# Designing a minibinder for a pyrin domain-containing protein

The target is a pyrin domain-containing protein from Notothenioidei, possibly just one domain of it.

Target sequence: MDKRKAVKRMLSNLTMPNFANFCDELVHRKKEPRVARNRVEGKSFLEITEVLISTYNETGAVEVAAEVLNEIECNKEAAQLCKTSGAVGCGIHS

Starting binder sequence: NLLLEEFLEEYGNFADIVEVVNEKKKLSKKEIRKVGKKIARWYDKPDDDELLMLLWNYKNSEGDKKKREKIRKELLKKAEKILKQ

A model of the two together, with the target as the first chain:
């Protein structure tokens, strides 16, 4: 499954509380490049997918999404994202 | 529910559209798996943002009976189109 589709499917499968936590954690990342809150506030999973890719490229989007998922204790979702995207070694970081 | 967990692991949020079909047609366990595989394979080939958006809106409509019923009808129409292929 391509990386864009894997991120899109992962975000669509999150519960609403987990999606909200994902967006909040994404905005609060300290590492550059950063995502401003106005780019995620009120956005659908489709729009958040594009924010990730435009900010981090396809490979970076998978890596950042997996890191954020682990930060919000969605470890299963991070592992599944790495598996479906074909990314080697992503989701190993804590 | 063990069956639902199995479904979510294999099909993700497609479980909702399969459940809508099952409620209408009262599918056997074997038929449920067959339907789920067809819908998942259909999504794998073309990118169907419409289906994912319907499923997303369905999740977000919890507590709104009118909106959920409207989305259920749309999910059924989509499922019939997919299963016809």
């Amino acid at each position: 499954m391509d990386k864009r589709k894997a991120v899109k499917r992962m975000l669509s499968n999150l519960t609403m509380p987990n999606f909200a936590n994902f967006c909040d954690e994404l905005v609060h990342r300290k590492k550059e490049p950063r995502v401003a809150r106005n780019r995620v506030e009120g956005k659908s999973f489709l729009e958040i997918t594009e924010v990730l890719i435009s900010t981090y490229n396809e490979t970076g989007a998978v890596e950042v999404a997996a890191e954020v998922l682990n930060e919000i204790e969605c470890n299963k979702e991070a592992a599944q994202l790495c598996k479906t995207s074909g990314a080697v070694g992503c989701g190993i970081h804590s | 529910n063990l069956l639902l967990e199995e479904f979510l692991e294999e099909y993700g949020n497609f479980a909702d559209i399969v459940e809508v079909v099952n409620e209408k047609k009262k599918l056997s366990k074997k038929e449920i798996r067959k339907v789920g595989k067809k819908i998942a394979r259909w999504y794998d080939k073309p990118d169907d943002d419409e289906l994912l958006m319907l499923l997303w809106n369905y999740k977000n409509s919890e507590g709104d009976k009118k909106k959920r019923e409207k989305i259920r009808k749309e999910l059924l129409k989509k499922a019939e189109k997919i299963l016809k292929q």

All structures and binding outcomes here are computed predictions, with no laboratory measurements behind them.

1. Which is predicted to bind more tightly, a candidate with P46D, D47Y and W56L, or the starting binder? The starting binder, by far, so it remains the working design. Its Trp56, on helix 4, lies against the target's Ser12, Met16, Phe19 and Phe45, its loop residue Asp47 forms a salt bridge with target Lys8, and its Pro46 grazes target Lys5. The candidate has no reliable modelled placement. Shrinking an aromatic side chain and removing a charge pair could both hurt, but their effects cannot be separated.

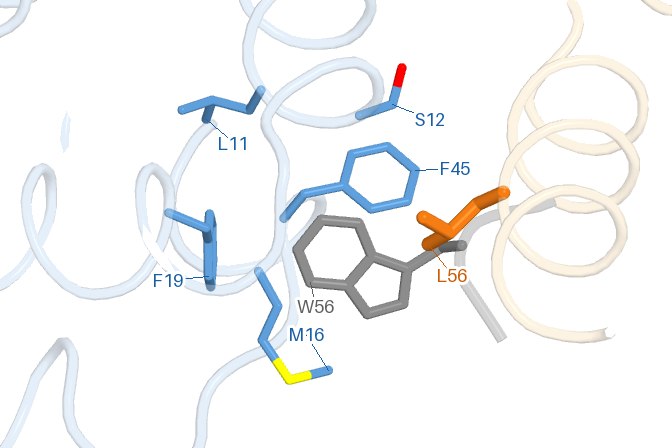
The W56L site, with the old side chain gray, the new one orange, and target residues including Met16, Phe19 and Phe45 blue. Dashes in these pictures mark polar contacts in a single prediction; some don't hold up in repeat predictions, and the text doesn't count them.

2. Is K59T harmful or helpful to the complex? Neither; the prediction is roughly neutral, and the working design keeps Lys59. From helix 4, this lysine hydrogen-bonds to the backbone of target Ser12 and Asn13, whereas the shorter threonine makes no lasting contact. Meanwhile, binder Tyr43 shifts its packing from target Lys5 to Met1 and Arg9. The lysine's bonds seem either dispensable or offset by that shift.

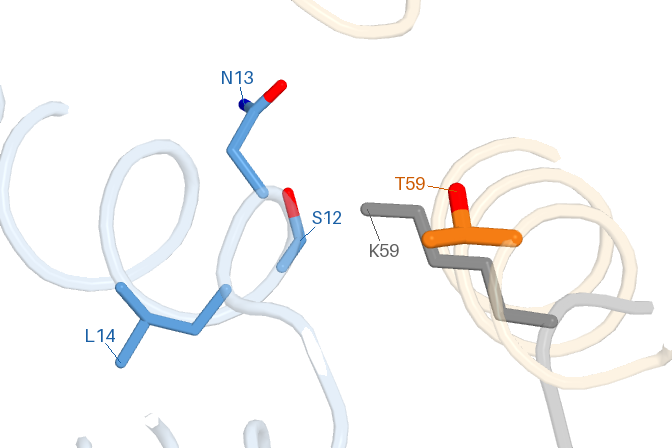
K59T beside target Ser12, Asn13 and Leu14.

3. Do Y11R, D47S and L52F make this a better binder? No, a worse one is predicted, and the changes are dropped. In the working design, Tyr11 skims target Arg9, Asp47 pairs with target Lys8, and Leu52 rests against target Lys8 and Phe45. The candidate's position on the target is uncertain. Adding positive charge and removing negative charge near these basic residues may be unfavorable, as may the bulkier ring at position 52.

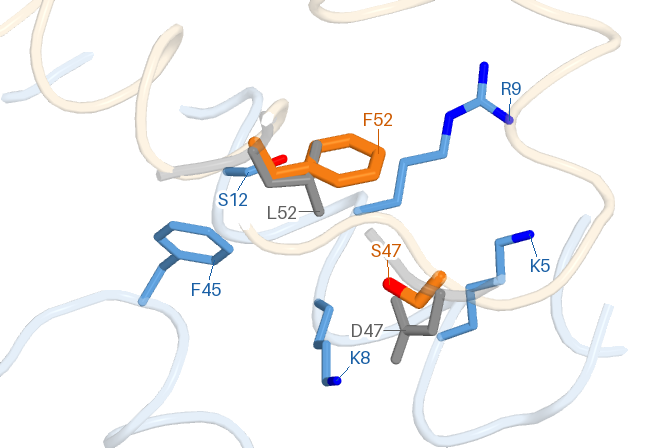
L52F and D47S with target Lys5, Lys8, Arg9, Ser12 and Phe45.

4. Does the candidate with N13Y and L55N hold on to the target more tightly? Seemingly not; its predicted grip loosens, and it is set aside. The binder's loop residue Asn13 hydrogen-bonds to the target's Ser12 and Asn13, and tyrosine trades those bonds for packing against target Arg9 and Asn13. Binder Asn55 gains a hydrogen bond to target Asn13 where leucine has no stable contact, but binder Asp47 loses its salt bridge to target Lys8. The polar losses may outweigh the gains.

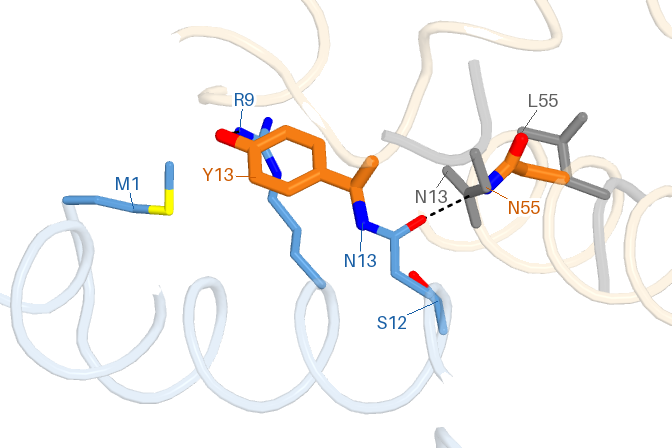
N13Y and L55N near target Arg9, Ser12 and Asn13.

5. Can I make Y11H and W56Y without worrying about losing binding? No, binding is expected to drop, so the working design stands. Binder His11, on helix 1, gains a hydrogen bond to target Arg9. However, binder Tyr56 meets only Phe45 of the target patch that tryptophan covers, and binder Lys59 loses its bond to the backbone of target Ser12. Poorer coverage of this largely hydrophobic patch is a possible cause, though neither change is tested alone.

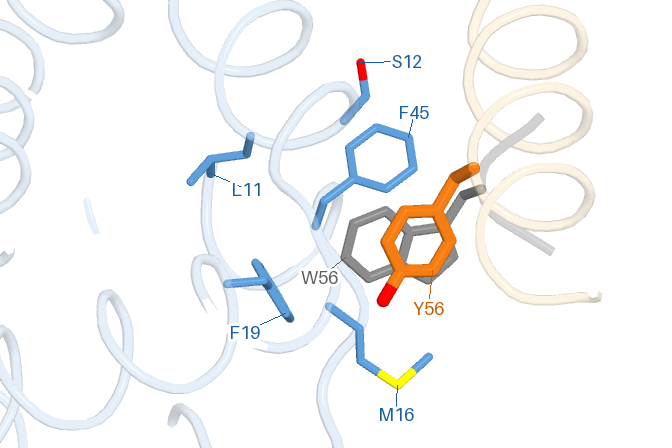
W56Y with target Ser12, Met16, Phe19 and Phe45.

6. Compared with the working design, does the version with P46H, W56Y and N60Q have improved binding? Yes, predicted binding improves, and this becomes the working design. Binder Asn60 only leans on target Met16, while the longer glutamine also reaches target Phe19 and hydrogen-bonds to the backbone of target Leu14. Binder Tyr56 now covers target Ser12, Phe19, Ser44 and Phe45, suggesting that its fit depends on the accompanying changes. Binder His46 makes no persistent contact, but nearby Asp44 gains a salt bridge to target Lys5. The credit belongs to the combination.

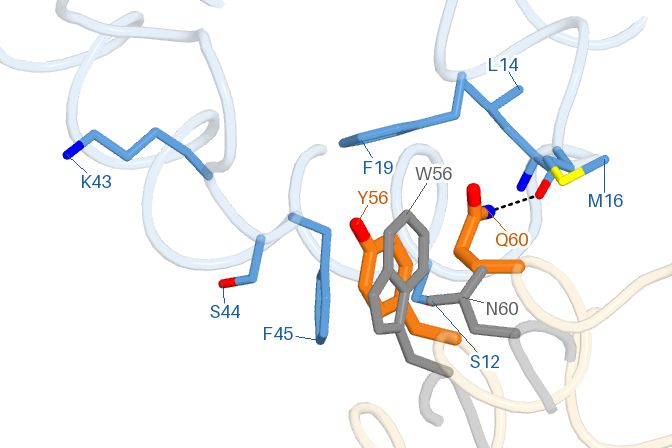
W56Y and N60Q among target Leu14, Met16, Phe19, Ser44 and Phe45.

7. Which binds more tightly in the prediction, the D49E candidate or the working design? The candidate does, and D49E is carried forward. Either acid at this helix 4 position forms a salt bridge with target Lys8 and touches target Leu46. Glutamate, longer by one carbon, also packs against the lysine, so it probably fits better while keeping the charge pair. Elsewhere, the backbone of binder Leu8 and Glu9 gains hydrogen bonds to target Gln80, and that of binder Glu10 to target Arg9.

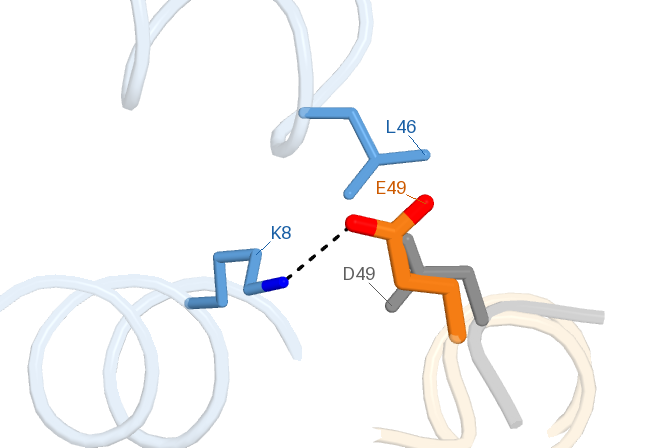
D49E beside target Lys8 and Leu46.

8. Does E49I harm or help the complex? It is predicted to do great harm, so Glu49 stays. Isoleucine still touches target Leu46 but gives up both the salt bridge and the packing with target Lys8. A backbone hydrogen bond between binder Tyr56 and target Ser12 also disappears. This isolated change suggests that hydrophobic contact cannot substitute for an acid facing the lysine.

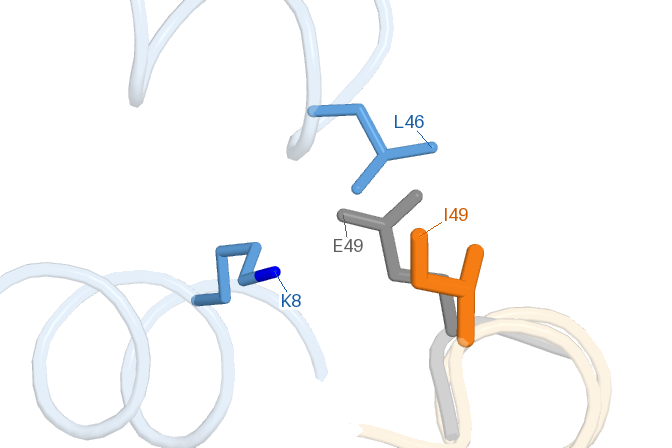
E49I beside target Lys8 and Leu46.

9. Do N13I, E49D and Y56F make a better binder? No, the computed result is far worse, and none is kept. In the working design, Asn13 now hydrogen-bonds to target Arg9, Asn13 and Gln80, whereas isoleucine hardly reaches the surface. The backbone bonds from binder residues 8 to 10 vanish too. Binder Asp49 keeps the salt bridge, and Phe56 keeps the ring packing but loses the backbone bond to target Ser12. Lost hydrogen bonds and the reversal of D49E may both contribute.

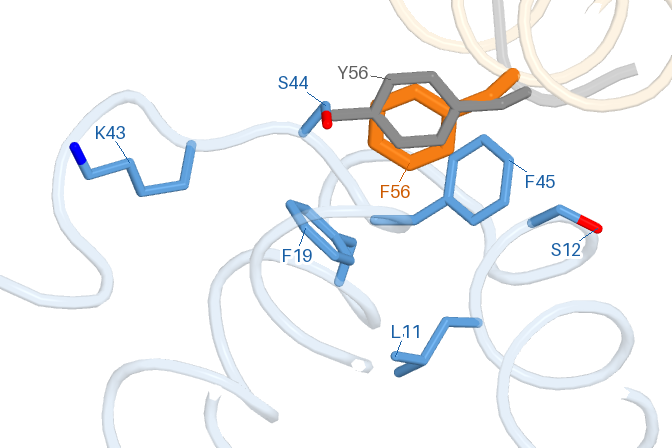
Y56F with target Ser12, Phe19, Ser44 and Phe45.

10. Does the candidate with E49D, Y56H and Q60E grip the target more firmly? Apparently not; its modelled hold is much weaker, and it is discarded. With no dependable structure for this complex, only the old contacts offer clues. The changes shorten the acid facing target Lys8, put a smaller, more polar ring by target Phe19 and Phe45, and bring a charge next to target Met16. Glutamate also lacks the amide that binder Gln60 probably uses to bond to the backbone of target Leu14.

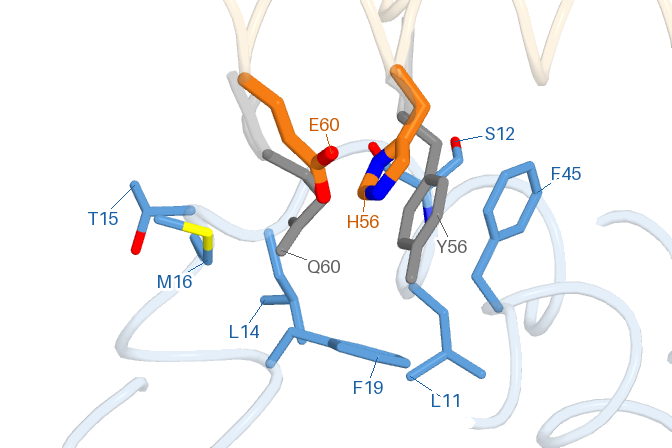
Y56H and Q60E near target Leu14, Met16, Phe19 and Phe45.

11. Can I introduce Y43F, L52F and Q60E without risking binding? No, binding is expected to fall sharply, and the working design is unchanged. The binder settles into a different position. Its residue 43 leaves target Met1, Lys5 and Arg9 for Ser12 and Phe45, its residue 52 moves from target Lys8, Arg9 and Ser12 toward Met16 and Phe19, and its Glu60 finds no regular partner. With so much rearranged, no single change can be blamed.

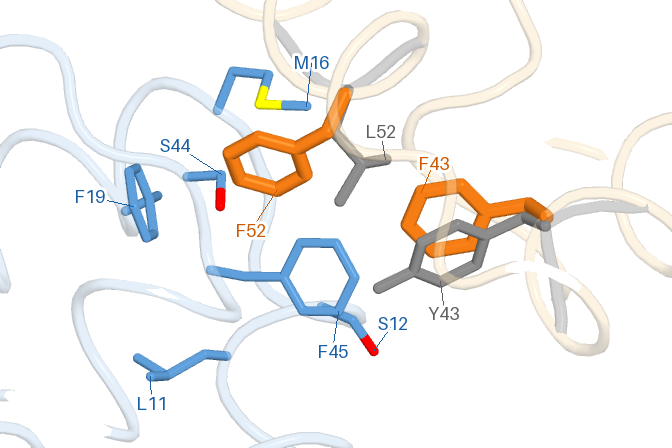
L52F and Y43F, with the old binder overlaid on the new placement, near target Ser12, Met16, Phe19 and Phe45.

12. Relative to the working design, is binding improved by L52Y, Y56A and Q60R? No, predicted binding declines steeply, and the candidate is not adopted. It cannot be placed on the target with any certainty. Binder Leu52 sits among target Lys8, Arg9, Ser12 and Phe45, where tyrosine may be too large. Alanine removes the ring that covers target Phe19 and Phe45, and arginine puts a long, charged side chain by target Leu14 and Met16. Any of these could unseat helix 4.

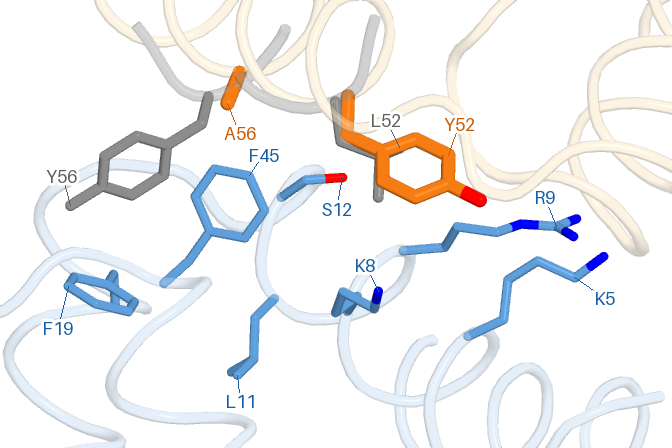
L52Y and Y56A with target Lys8, Arg9, Ser12, Phe19 and Phe45.

13. Between the working design and a candidate with N13V, L55M and Y56F, which is expected to bind more tightly? The working design, which is retained. Binder Val13 touches target Arg9 and Asn13 but makes none of asparagine's hydrogen bonds. Binder Met55, like leucine, merely brushes target Ser12, while Phe56 preserves the ring contacts without the backbone bond to that serine. Similar packing with less hydrogen bonding may explain the decline.

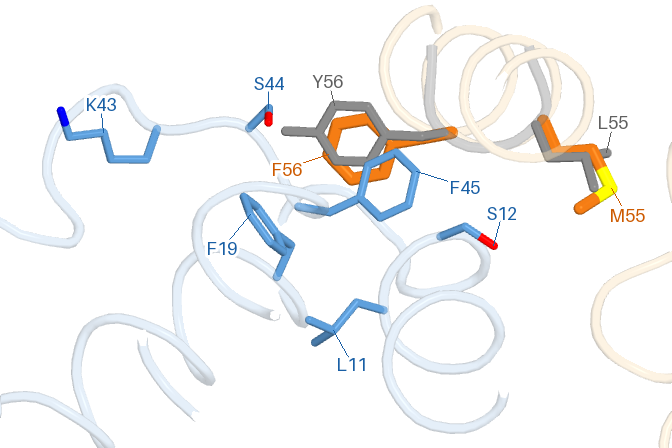
Y56F and L55M near target Ser12, Phe19 and Phe45.

14. Are N13Y and E49D together helpful or harmful? Very harmful, by prediction, so the pair is dropped. Binder Tyr13 lies against target Arg9 and Asn13 without asparagine's hydrogen bonds, while Asp49 keeps the same partners as glutamate. Binder Leu8 loses its backbone bond to target Gln80, and binder Glu10 and Phe14 lose contacts with target Arg9. Undoing the beneficial D49E plausibly contributes, but its share is unknown.

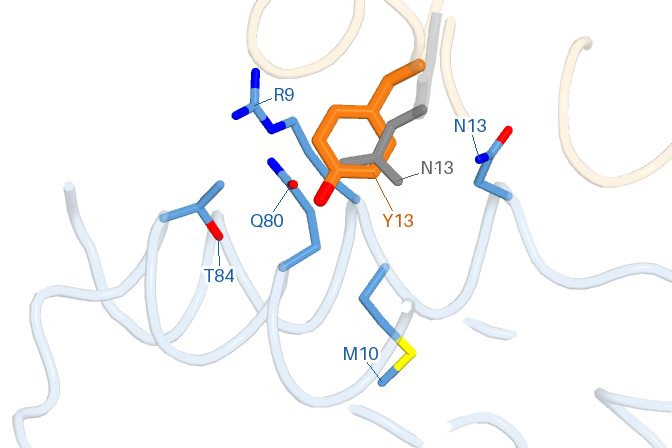
N13Y with target Arg9, Met10, Asn13 and Gln80.

15. Does A40I make this binder any better? No, it is predicted to be about the same, and Ala40 stays. This helix 3 position is at the fringe of the interface, where alanine only grazes target Arg9 and isoleucine adds just a faint touch on target Met1. Binder Asn13 exchanges its contacts with target Arg9 for hydrogen bonds to target Ser12. The added bulk seems to find little to rest against.

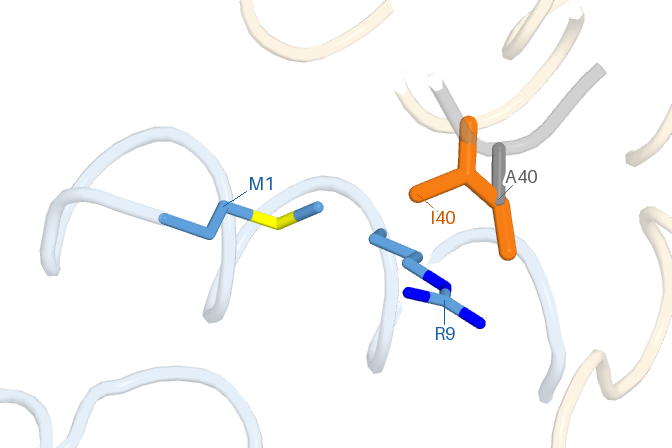
A40I beside target Met1 and Arg9.

16. Does the candidate with N13Y and Y43F hold the target more tightly? Seemingly yes; predicted binding improves, and it becomes the working design. Binder Tyr13 gives up asparagine's side-chain hydrogen bonds but spreads across target Arg9, Met10, Asn13 and Gln80, keeping a backbone bond to target Asn13. Binder Phe43 still lies against target Met1, Lys5 and Arg9, without tyrosine's hydrogen bond to the Lys5 backbone. Tyr13 packs more broadly than in candidates 4 and 14, which both carry Asp49 and Tyr43. Its value may therefore depend on Glu49, Phe43 or both, and neither new change earns sole credit.

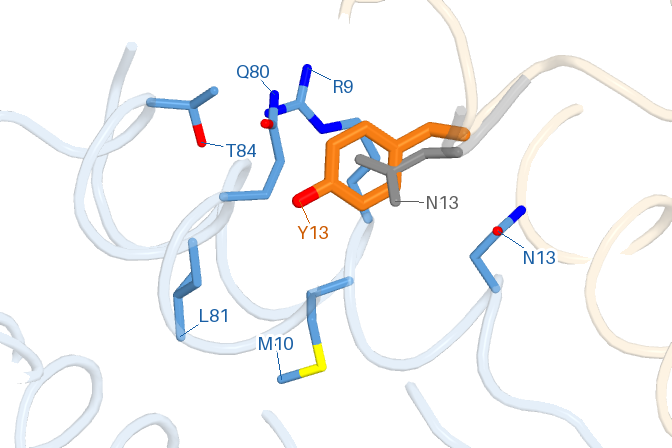
N13Y with target Arg9, Met10, Asn13, Gln80 and Leu81.

17. Can I make K59G without worrying about binding? No, a large loss is predicted, so Lys59 stays. The lysine rests against target Asn13, while glycine only skims target Met16. Binder Gln60 also loses its bond to target Leu14, Tyr56 its contact with target Ser44, and Asp44 its contact with target Met1. Since threonine is tolerated here in the starting binder, the missing lysine contact is probably not the whole explanation. Glycine's flexibility may loosen helix 4.

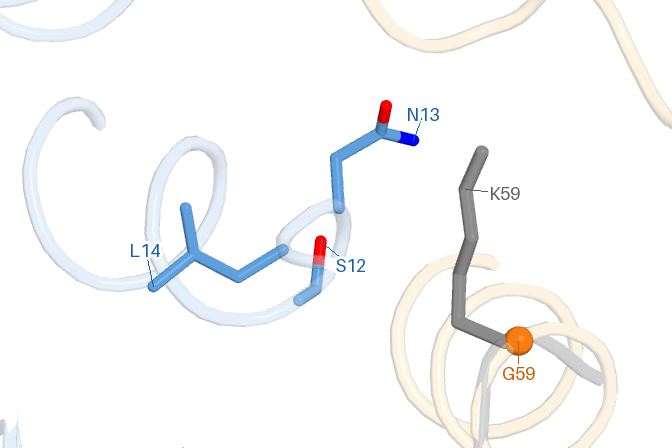
K59G beside target Ser12, Asn13 and Leu14.

The best design overall is candidate 16, which carries N13Y, Y43F, P46H, D49E, W56Y and N60Q. It is predicted to bind far better than the starting binder, and its interface is modelled with confidence.

Final binder sequence: NLLLEEFLEEYGYFADIVEVVNEKKKLSKKEIRKVGKKIARWFDKHDDEELLMLLYNYKQSEGDKKKREKIRKELLKKAEKILKQ

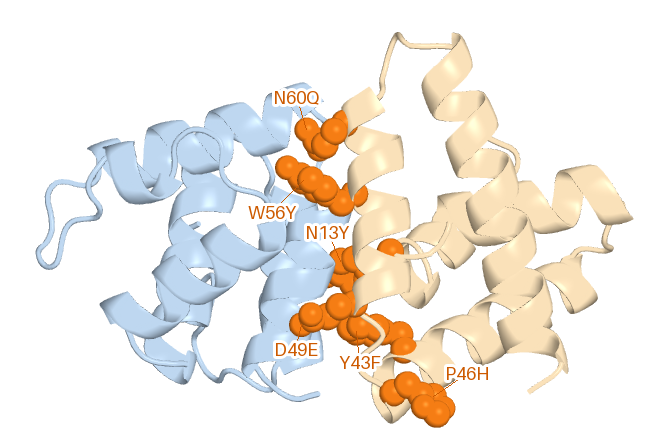
The whole final complex, with the target pale blue, the binder pale orange, and side chains that differ from the start as orange spheres.

What, then, does this target want from a binder? The predictions favor acids facing its lysines, with binder Asp44 at target Lys5, and binder Asp47 and Glu49 at target Lys8. Position 49 gives the clearest evidence, since glutamate does better than aspartate and far better than isoleucine. Along helix 4, they favor the aliphatic Leu52 and Met53 and the aromatic Tyr56 over the target's Phe19, Phe45 and Leu46 patch, followed by a neutral Gln60 that reaches the backbone of target Leu14. Around target Arg9, they favor the rings of binder Tyr13, Phe14 and Phe43, although Tyr13 appears in an improved design only alongside Phe43 and Glu49.

The predictions argue most directly against losing the acid at binder position 49 or placing glycine at 59. They also disfavor large rings at 52, small or non-aromatic side chains at 56, charges at 60, and valine or isoleucine at 13, though these warnings come from combined changes and are less certain.